# Editing an antibody against methionyl-tRNA formyltransferase

How does an antibody hold a surface made mostly of loops? This site on methionyl-tRNA formyltransferase from Enterobacteriaceae offers small side chains, exposed backbone and charges of both signs. A binder must fit its shape while replacing the hydrogen bonds that polar groups otherwise make with water.

The target sequence is: MKDRPVKVWKASVIDTATNAAPGTILEANKQGIQVATGDGILNLLSLQPAGKKAMSAQDLLNSRREWFVPGNRLV

The starting antibody Fv is: VH: QVQLQQSGAELVRPGASVTLSCKASGYKYGAYYIHWVKQTPVHGLEWIGTIDPYKGKAAYNQKFKGKAILTAGKSSSTAYMELRSLTSEDSAVYYCTGKALYLEYWGQGTLVTVSA VL: DVVMTQTPLSLPVSLGDQASISCRSSQSLLRPFGNNQLHWYLQKPGQSPNLLIYKASNRASGVPDRFSGSGSGTDFTLKISRVEAEDLGVYFCSQFLNTHVTFGGGTKLEIK

Co-folded model of the target and the binder:
């Protein structure tokens, strides 16, 4: 999803240290899109690509999996 | 399938420098920090430092500042550690290690022997 | 830096014995939601360290259930309920709260 903003409407927190820079995608699956932060993990559950309706992480992954490859940075 | 493949053993003389390499495969290189660890019988495992392979920025254990220099080659998927001004105290096995949440994957280690 | 103190340094056992290894940290490793950032590794002779237990009590993939980790905050224990020959080697605890990592001094599990 590089160079295209995506709004985050729903997320949960996973409270653990990571070995990745903030913004790094750690996992992307039906349980959500896990993103490293400076303090723990945000699991993205509902997202809205520009010009589209908000959708579940699973639905967005079904159509745009290439945007959320583990190891990519969202920032 | 994640692999950290380290360069081969080094036999070097005191005062020299050596550069060790750690090539990552099986995941997106640059996503995760790569850590370097020294192992000796006397001190066990000692963390040397880490590098963000995307930004090229390193952080060091204070004990190893000036001794070790960490760099990364983005296109080669390889992290590097230079050890400077070698002495017999630098004789050790050196590991690279990393991945997402913990130090899950370790290279096979590189033996460095400093001998006159 | 967080100092990790591991005891004992050497633990001679007979096969089938229970073994217990202690690890103490100079600072709490507990995160606000209850996760401890303490990990255990086993280094078998001639091998690299392998992850054994993560976040104090969770077994890594393929690790037998005779291994268990416990503790919280600053005091942690690794137990092996029935030692087998493949369990011999050096055990390390480590902390990984932030970018910096520190290790315990190691415990050599060896046959009497």
């Amino acid at each position: 999803m590089k160079d295209r903003p995506v709004k985050v409407w729903k997320a949960s927190v996973i409270d653990t240290a990571t070995n990745a820079a903030p913004g790094t995608i750690l996992e992307a699956n039906k349980q959500g899109i896990q993103v490293a932060t400076g303090d723990g993990i945000l699991n993205l559950l509902s997202l809205q690509p520009a010009g589209k309706k908000a959708m579940s992480a699973q639905d967005l992954l079904n159509s745009r999996r290439e945007w959320f490859v583990p190891g990519n940075r969202l920032v | 399938q994640v692999q950290l493949q380290q360069s081969g053993a080094e036999l070097v003389r005191p005062g020299a420098s050596v550069t060790l390499s750690c090539k990552a495969s099986g995941y997106k290189y640059g996503a995760y920090y790569i850590h370097w660890v020294k192992q000796t019988p006397v001190h066990g495992l000692e963390w040397i430092g880490t590098i963000d392979p995307y930004k090229g920025k390193a952080a060091y254990n204070q004990k190893f500042k000036g001794k070790a220099i960490l760099t990364a080659g983005k296109s080669s998927s390889t992290a590097y550690m230079e050890l400077r001004s070698l002495t017999s105290e630098d004789s050790a096995v050196y590991y690279c290690t990393g991945k997402a949440l913990y130090l899950e994957y370790w290279g096979q280690g590189t033996l460095v022997t400093v001998s006159a | 830096d967080v100092v990790m103190t591991q005891t004992p340094l050497s633990l001679p056992v007979s096969l089938g014995d229970q073994a217990s290894i202690s690890c103490r940290s100079s600072q709490s490793l507990l995160r606000p939601f209850g996760n401890n950032q303490l990990h255990w590794y086993l280094q078998k002779p001639g091998q690299s360290p392998n992850l054994l237990i993560y976040k104090a009590s969770n077994r890594a993939s393929g690790v037998p259930d005779r291994f268990s980790g416990s503790g919280s905050g600053t005091d942690f224990t690794l137990k092996i309920s029935r030692v087998e020959a493949e369990d011999l080697g050096v055990y390390f605890c480590s902390q990984f709260l932030n970018t910096h990592v520190t290790f315990g001094g190691g415990t050599k599990l060896e046959i009497k």

Every structure and outcome here is computed, with no binding measurement behind it. Numbering runs sequentially along each chain rather than following an antibody scheme. Each step is compared with the working design, the best one up to that point.

## Step 1: light-chain Gln37Leu

Light-chain Gln37, in CDR-L1, hydrogen-bonds to the target's Thr16 and the backbone of Ala17, and rests against Ala17. Can leucine take its place?

Prediction: The variant is less likely to bind, by the model, and Gln37 stays. No reliable pose emerges, but leucine's side chain cannot form hydrogen bonds, which probably explains the loss.

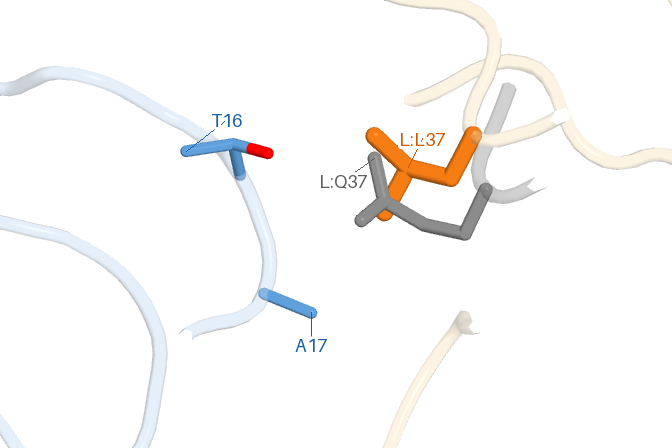
Light-chain Gln37Leu beside target Thr16 and Ala17, with the old side chain gray, the new one orange and target residues blue. The close-ups each come from a single predicted structure, whose polar contacts are dashed; the text follows the consensus of the predictions, so the two can differ.

## Step 2: light-chain Leu97Ile

Light-chain Leu97, in CDR-L3, only grazes the target's Ala17. What happens with its isomer?

Prediction: The variant performs about equally in silico and is not adopted. Its pose is uncertain, though little change is plausible for a similar side chain at a marginal contact.

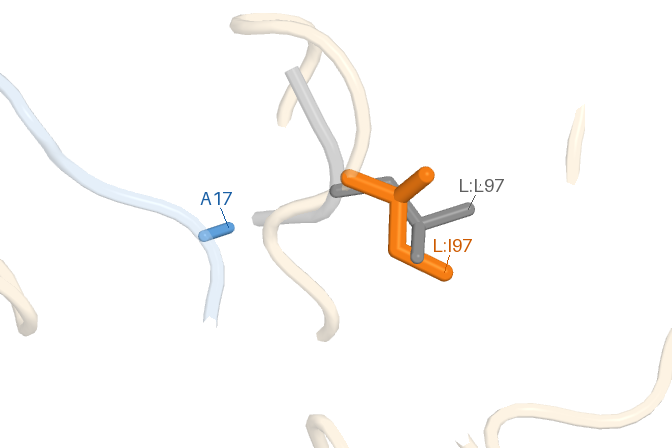
Light-chain Leu97Ile near target Ala17.

## Step 3: heavy-chain Tyr33Ile

Heavy-chain Tyr33, in CDR-H1, lies against the target's Asn19, Ala20 and Ala21 and makes backbone hydrogen bonds with Asn19. How does isoleucine compare?

Prediction: The edit is computed to be unfavorable, so Tyr33 remains. The model cannot place the variant with confidence. A short, branched side chain probably covers this stretch less well than a broad ring.

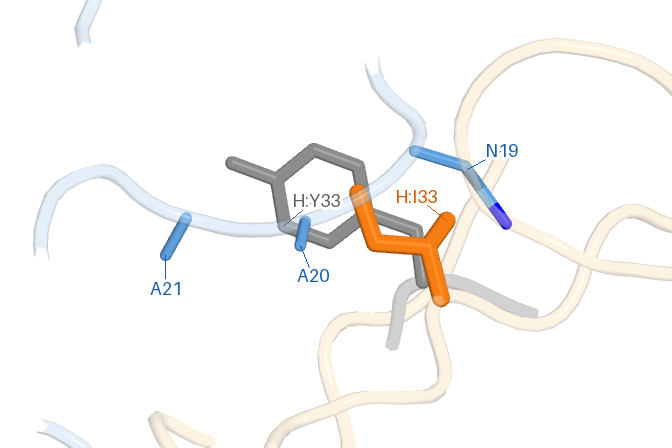
Heavy-chain Tyr33Ile, laid onto the earlier design's pose, with target Asn19, Ala20 and Ala21.

## Step 4: heavy-chain Ala31Asn and light-chain Phe33Thr

Heavy-chain Ala31, in CDR-H1, touches the target's Gly71. Light-chain Phe33, in CDR-L1, contacts the target's Asp15 and shares a backbone hydrogen bond with it. What do two polar replacements do?

Prediction: The pair underperforms in silico, lacks a dependable pose and is dropped. Asparagine may crowd a close approach, or threonine may give up useful surface; the two effects cannot be separated.

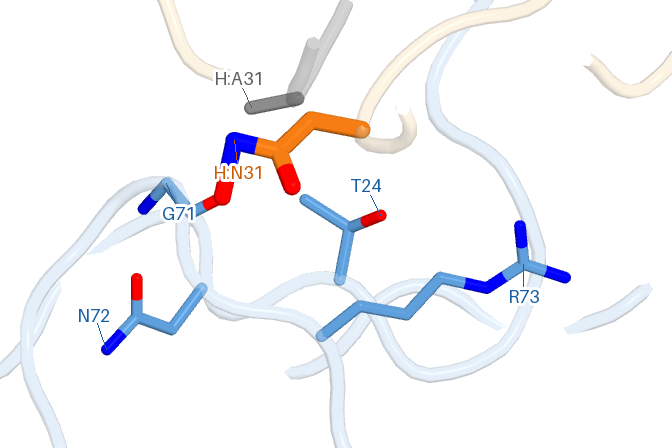
Heavy-chain Ala31Asn with target Thr24, Gly71, Asn72 and Arg73.

## Step 5: heavy-chain Tyr54Val

Heavy-chain Tyr54, in CDR-H2, leans on the target's Arg73. What follows from trading the ring for valine?

Prediction: This variant is predicted to bind better and becomes the working design. Valine still contacts Arg73, while CDR-H3 rearranges around the target's Asn19. Heavy-chain Gly98 and Leu101 gain backbone hydrogen bonds to it, Leu103 moves against it, and Ala100 loses its bond. The gain may come from this resettling more than from valine's own contact.

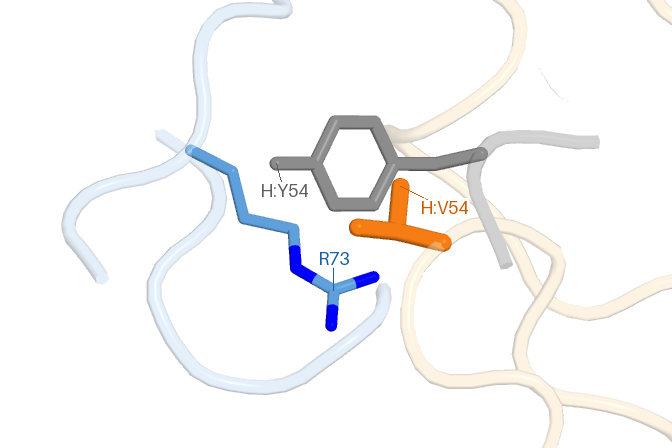
Heavy-chain Tyr54Val beside target Arg73.

## Step 6: heavy-chain Ala100Leu and light-chain Pro32Arg

Heavy-chain Ala100, in CDR-H3, now only brushes the target's Asn19, and light-chain Pro32, in CDR-L1, is similarly peripheral to the target's Asp15. What do larger side chains bring?

Prediction: The model rates the pair much less likely to bind, and neither edit is kept. With no trustworthy pose, the cause is open: leucine may crowd CDR-H3, or losing proline may loosen CDR-L1.

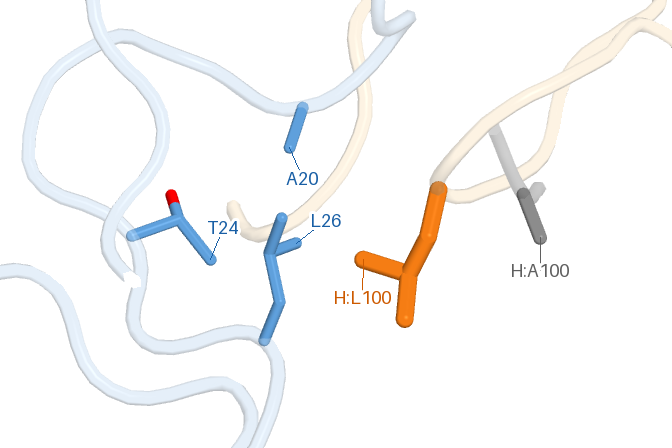
Heavy-chain Ala100Leu with target Ala20, Thr24 and Leu26.

## Step 7: heavy-chain Asp52Trp and Leu101Met

Heavy-chain Asp52, in CDR-H2, forms a salt bridge with the target's Arg73. Heavy-chain Leu101 contacts the target's Thr18 and Leu26 and bonds backbone to backbone with Asn19. How do tryptophan and methionine fare?

Prediction: Together they are computed to be strongly unfavorable and are discarded. The binding geometry is unresolved. Replacing a charge partner with a bulky ring is a likely cause, although methionine may contribute.

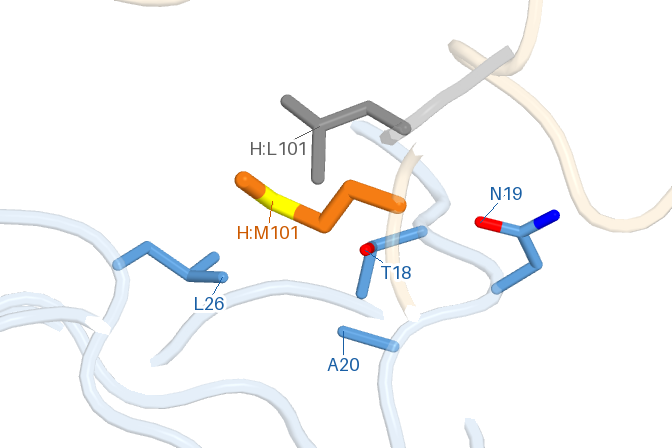
Heavy-chain Leu101Met with target Thr18, Asn19, Ala20 and Leu26.

## Step 8: light-chain Asn35Leu and Phe96Met

Light-chain Asn35, in CDR-L1, hydrogen-bonds to the backbone of the target's Asp15. Light-chain Phe96, in CDR-L3, sits against the target's Thr18 and Asn19. Can two aliphatic side chains serve here?

Prediction: The variant is predicted to bind worse, leaving the working design unchanged. No firm pose shows why, but the pair removes both a hydrogen-bonding amide and a flat ring, and either could matter.

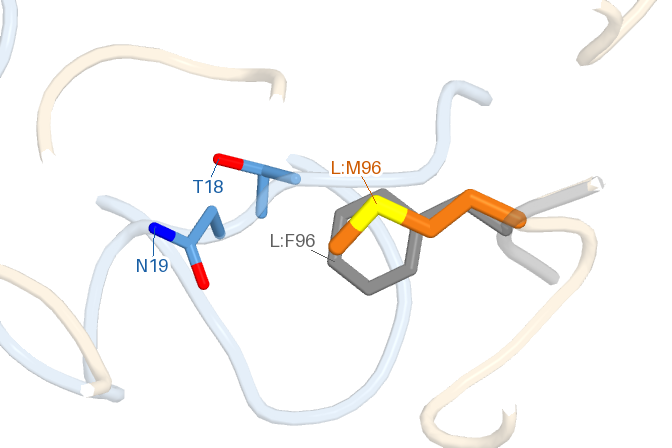
Light-chain Phe96Met beside target Thr18 and Asn19.

## Step 9: heavy-chain Asp52Trp and Leu101Phe

Heavy-chain Asp52 pairs with the target's Arg73, while Leu101 meets the target's Thr18, Asn19 and Leu26. What if both become aromatic?

Prediction: This combination underperforms badly in silico, finds no convincing pose and is set aside. Asp52Trp is common to this step and step 7, which casts suspicion on the lost salt bridge, but it is never tested alone.

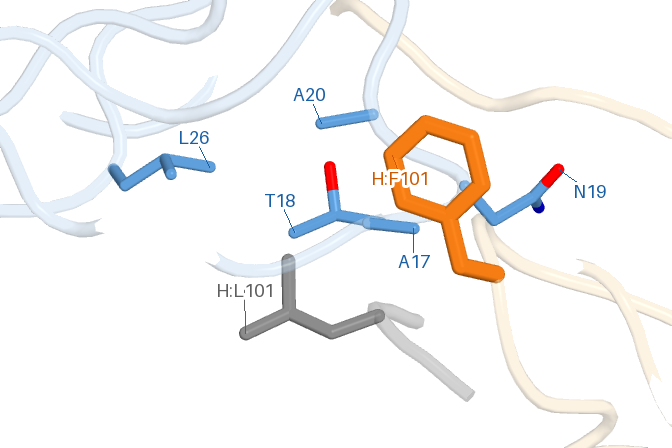
Heavy-chain Leu101Phe, laid onto the earlier design's pose, with target Thr18, Asn19 and Leu26 among the residues drawn.

## Step 10: heavy-chain Leu101His and light-chain Arg31His

Light-chain Arg31, in CDR-L1, touches the target's Asp15 and forms salt bridges with both Asp15 and Asp39. Heavy-chain Leu101 keeps its contacts with the target's Thr18, Asn19 and Leu26. What does histidine do at both positions?

Prediction: Binding is far less likely, by the model, and both original residues stay. The pose is uncertain. Histidine is shorter than arginine and mostly neutral, so it probably cannot bridge the aspartates, though this pair cannot assign the cause.

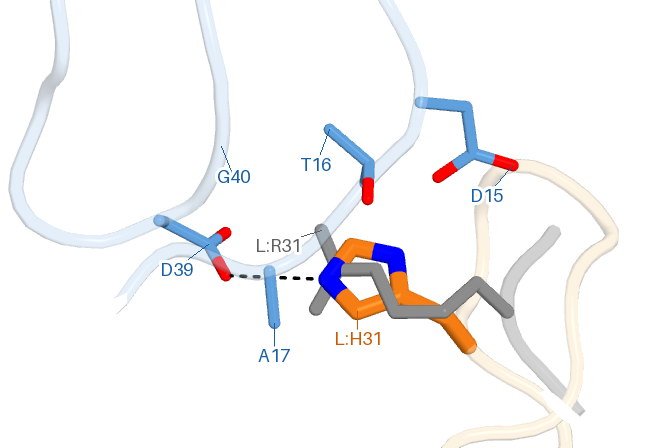
Light-chain Arg31His with target Asp15, Thr16 and Asp39 among the residues drawn.

## Step 11: heavy-chain Lys99Phe

Heavy-chain Lys99, in CDR-H3, has no lasting target contact in the working design. Does phenylalanine change anything?

Prediction: The edit is computed to be roughly neutral and is not carried forward. Heavy-chain Phe99 and Ala100 gain backbone hydrogen bonds to the target's Asn19, and Tyr33 gains contact with Asn19 and Ala20. Meanwhile, heavy-chain Gly98 loses its bond to Asn19, and Ala31 loses bonds to the target's Ala21 and Thr24. Gains and losses appear to cancel.

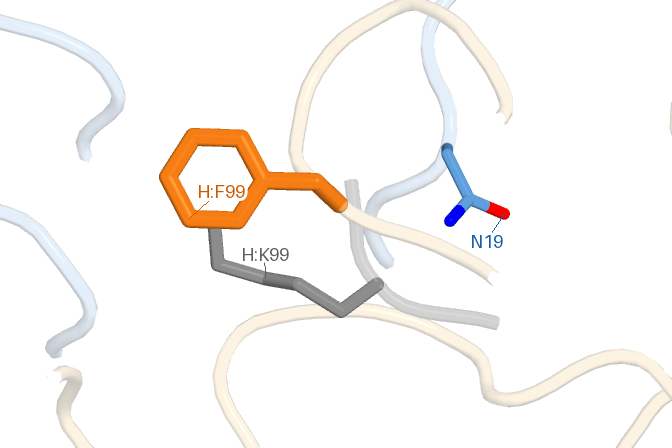
Heavy-chain Lys99Phe near target Asn19.

## Step 12: light-chain Asn35Asp

Light-chain Asn35 hydrogen-bonds to the backbone of the target's Asp15. What is the effect of a similar shape with a negative charge?

Prediction: The variant is predicted to bind much worse and is not retained. It has no reliable pose. In this background, losing a hydrogen-bond donor and adding negative charge near Asp15 may both be costly.

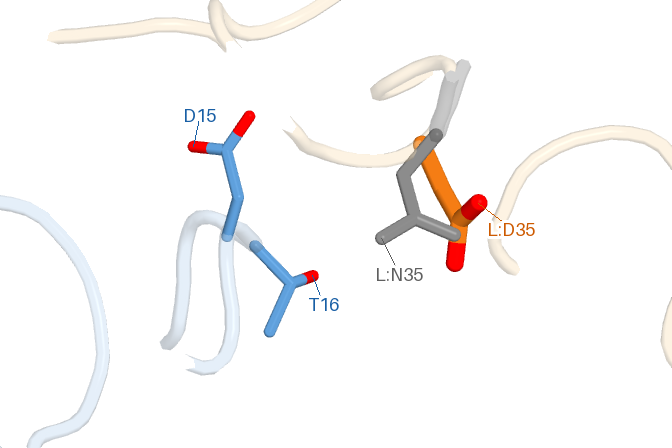
Light-chain Asn35Asp, laid onto the earlier design's pose, with target Asp15 and Thr16.

## Step 13: light-chain Arg31His

Light-chain Arg31 bridges the target's Asp15 and Asp39. What does histidine do when heavy-chain Leu101 is left alone?

Prediction: The single edit is computed to be strongly unfavorable, so Arg31 stays. Although the pose is unresolved, the result suggests that this acidic pair needs a long, positively charged partner. The edit could account for step 10 by itself, leaving heavy-chain Leu101His unjudged.

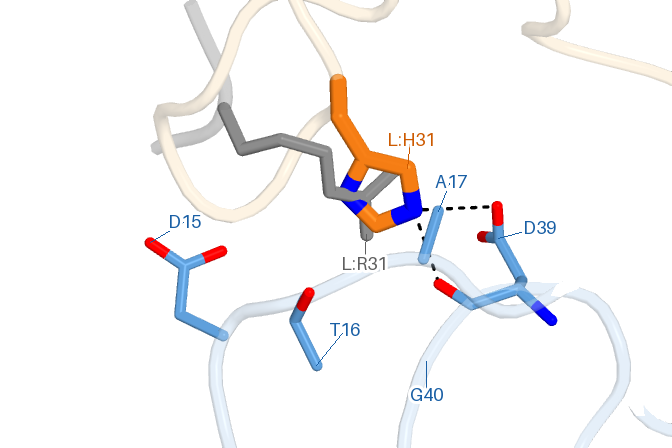
Light-chain Arg31His shown with nearby target residues including Asp15, Ala17 and Asp39.

## Step 14: heavy-chain Lys28Asn and light-chain Phe33Arg

Heavy-chain Lys28, in CDR-H1, touches the target's Gly71 and hydrogen-bonds to Asn72. Light-chain Phe33 has surface contact and a backbone hydrogen bond with the target's Asp15. What happens when one chain loses a positive charge and the other gains one?

Prediction: The pair outperforms the working design in silico and replaces it. Asn28 touches Gly71 and bonds to its backbone, while Arg33 preserves the Asp15 contacts. Heavy-chain Ala31 shifts from the target's Gly71 to Thr24, Tyr33 gains contact with Asn19, and Val54 slips away from Arg73.

Positive charge may suit the Asp15 region better than the neighborhood of Arg73. However, no new salt bridge appears, and neither edit can take sole credit.

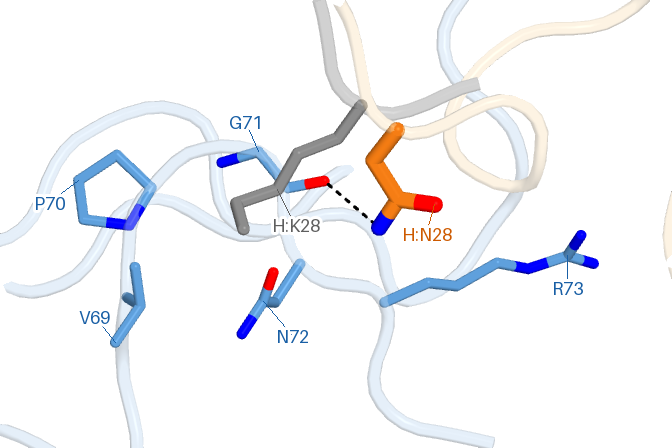
Heavy-chain Lys28Asn with target Gly71, Asn72 and Arg73 among the residues drawn.

## Step 15: heavy-chain Val54Tyr

Heavy-chain Val54 now scarcely reaches the target's Arg73. How does the original tyrosine behave in this setting?

Prediction: The variant is more likely to bind, by the model, and becomes the working design. Tyr54 now rests on the target's Val75. Heavy-chain Tyr33 gains contact with the target's Ala20, while Asn28 loses its close fit against Gly71. Taken with step 5, this suggests that the preferred size at position 54 depends on how the surrounding loops sit.

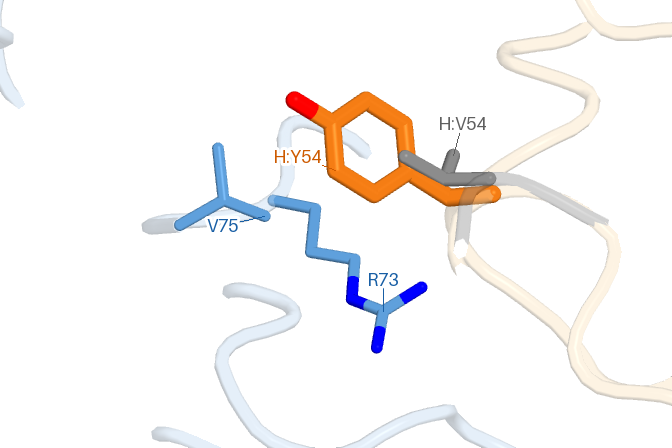
Heavy-chain Val54Tyr beside target Arg73 and Val75.

## Step 16: light-chain Asn35Asp and Leu97Tyr

Light-chain Asn35 still bonds to the backbone of the target's Asp15, and light-chain Leu97 skims the target's Ala17. What do aspartate and tyrosine do together?

Prediction: The pair is predicted to bind better, and both edits are kept. Asp35 has only faint contact with Asp15, as does Tyr97 with Ala17. Light-chain Phe96 gains contact with the target's Asn19. It and light-chain Gln37 lose their fit against Ala17, and heavy-chain Leu101 loses contact with Thr18.

These contacts do not explain the gain. Nearby light-chain Arg33, absent in step 12, might offset the aspartate's charge, but Tyr97 or other background changes could be responsible.

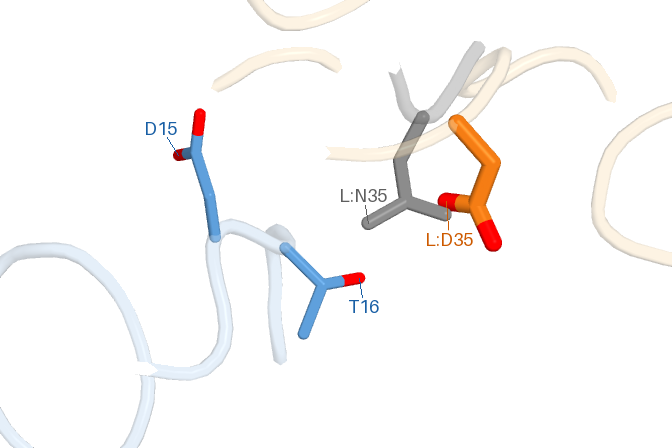
Light-chain Asn35Asp near target Asp15 and Thr16.

## The resulting design

The best design overall comes from step 16. It carries heavy-chain Lys28Asn and light-chain Phe33Arg, Asn35Asp and Leu97Tyr. It is predicted to bind far better than the start, with moderate confidence in the modelled interface.

Its sequence is: VH: QVQLQQSGAELVRPGASVTLSCKASGYNYGAYYIHWVKQTPVHGLEWIGTIDPYKGKAAYNQKFKGKAILTAGKSSSTAYMELRSLTSEDSAVYYCTGKALYLEYWGQGTLVTVSA VL: DVVMTQTPLSLPVSLGDQASISCRSSQSLLRPRGDNQLHWYLQKPGQSPNLLIYKASNRASGVPDRFSGSGSGTDFTLKISRVEAEDLGVYFCSQFYNTHVTFGGGTKLEIK

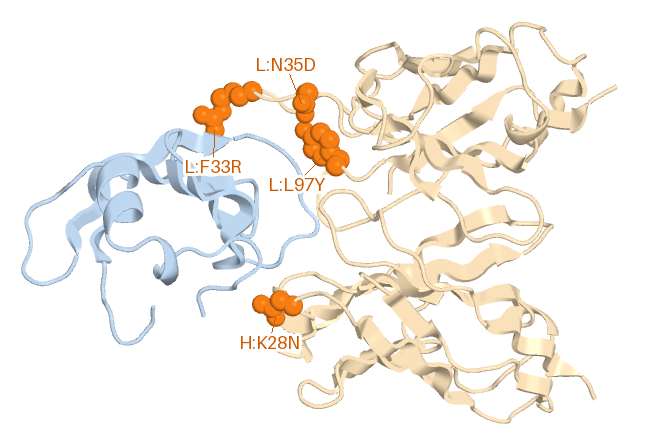
The whole final complex, with the target pale blue, the binder pale orange and side chains that differ from the start as orange spheres.

## What this target wants

The predictions favor enclosing the target's Asn19. Heavy-chain Tyr33, His35, Gly98 and Leu101 hydrogen-bond to it, largely through backbone, while heavy-chain Leu103 and light-chain Phe96 flank it. A broad ring at heavy-chain position 33 covers the target from Asn19 to Pro22.

They also favor complementary polar partners on either side. Light-chain Arg31 bridges the target's Asp15 and Asp39, and light-chain Gln37 bonds to Thr16 and Ala17. Heavy-chain Asp52 pairs with the target's Arg73, though its support comes only from paired edits, as does that for heavy-chain Asn28 and light-chain Arg33.

The predictions argue against removing those salt bridges, replacing light-chain Gln37 with a nonpolar side chain, or shrinking heavy-chain Tyr33. At heavy-chain position 54 and light-chain position 35, the favored residue varies with the accompanying edits, so each choice needs evaluating in its own background.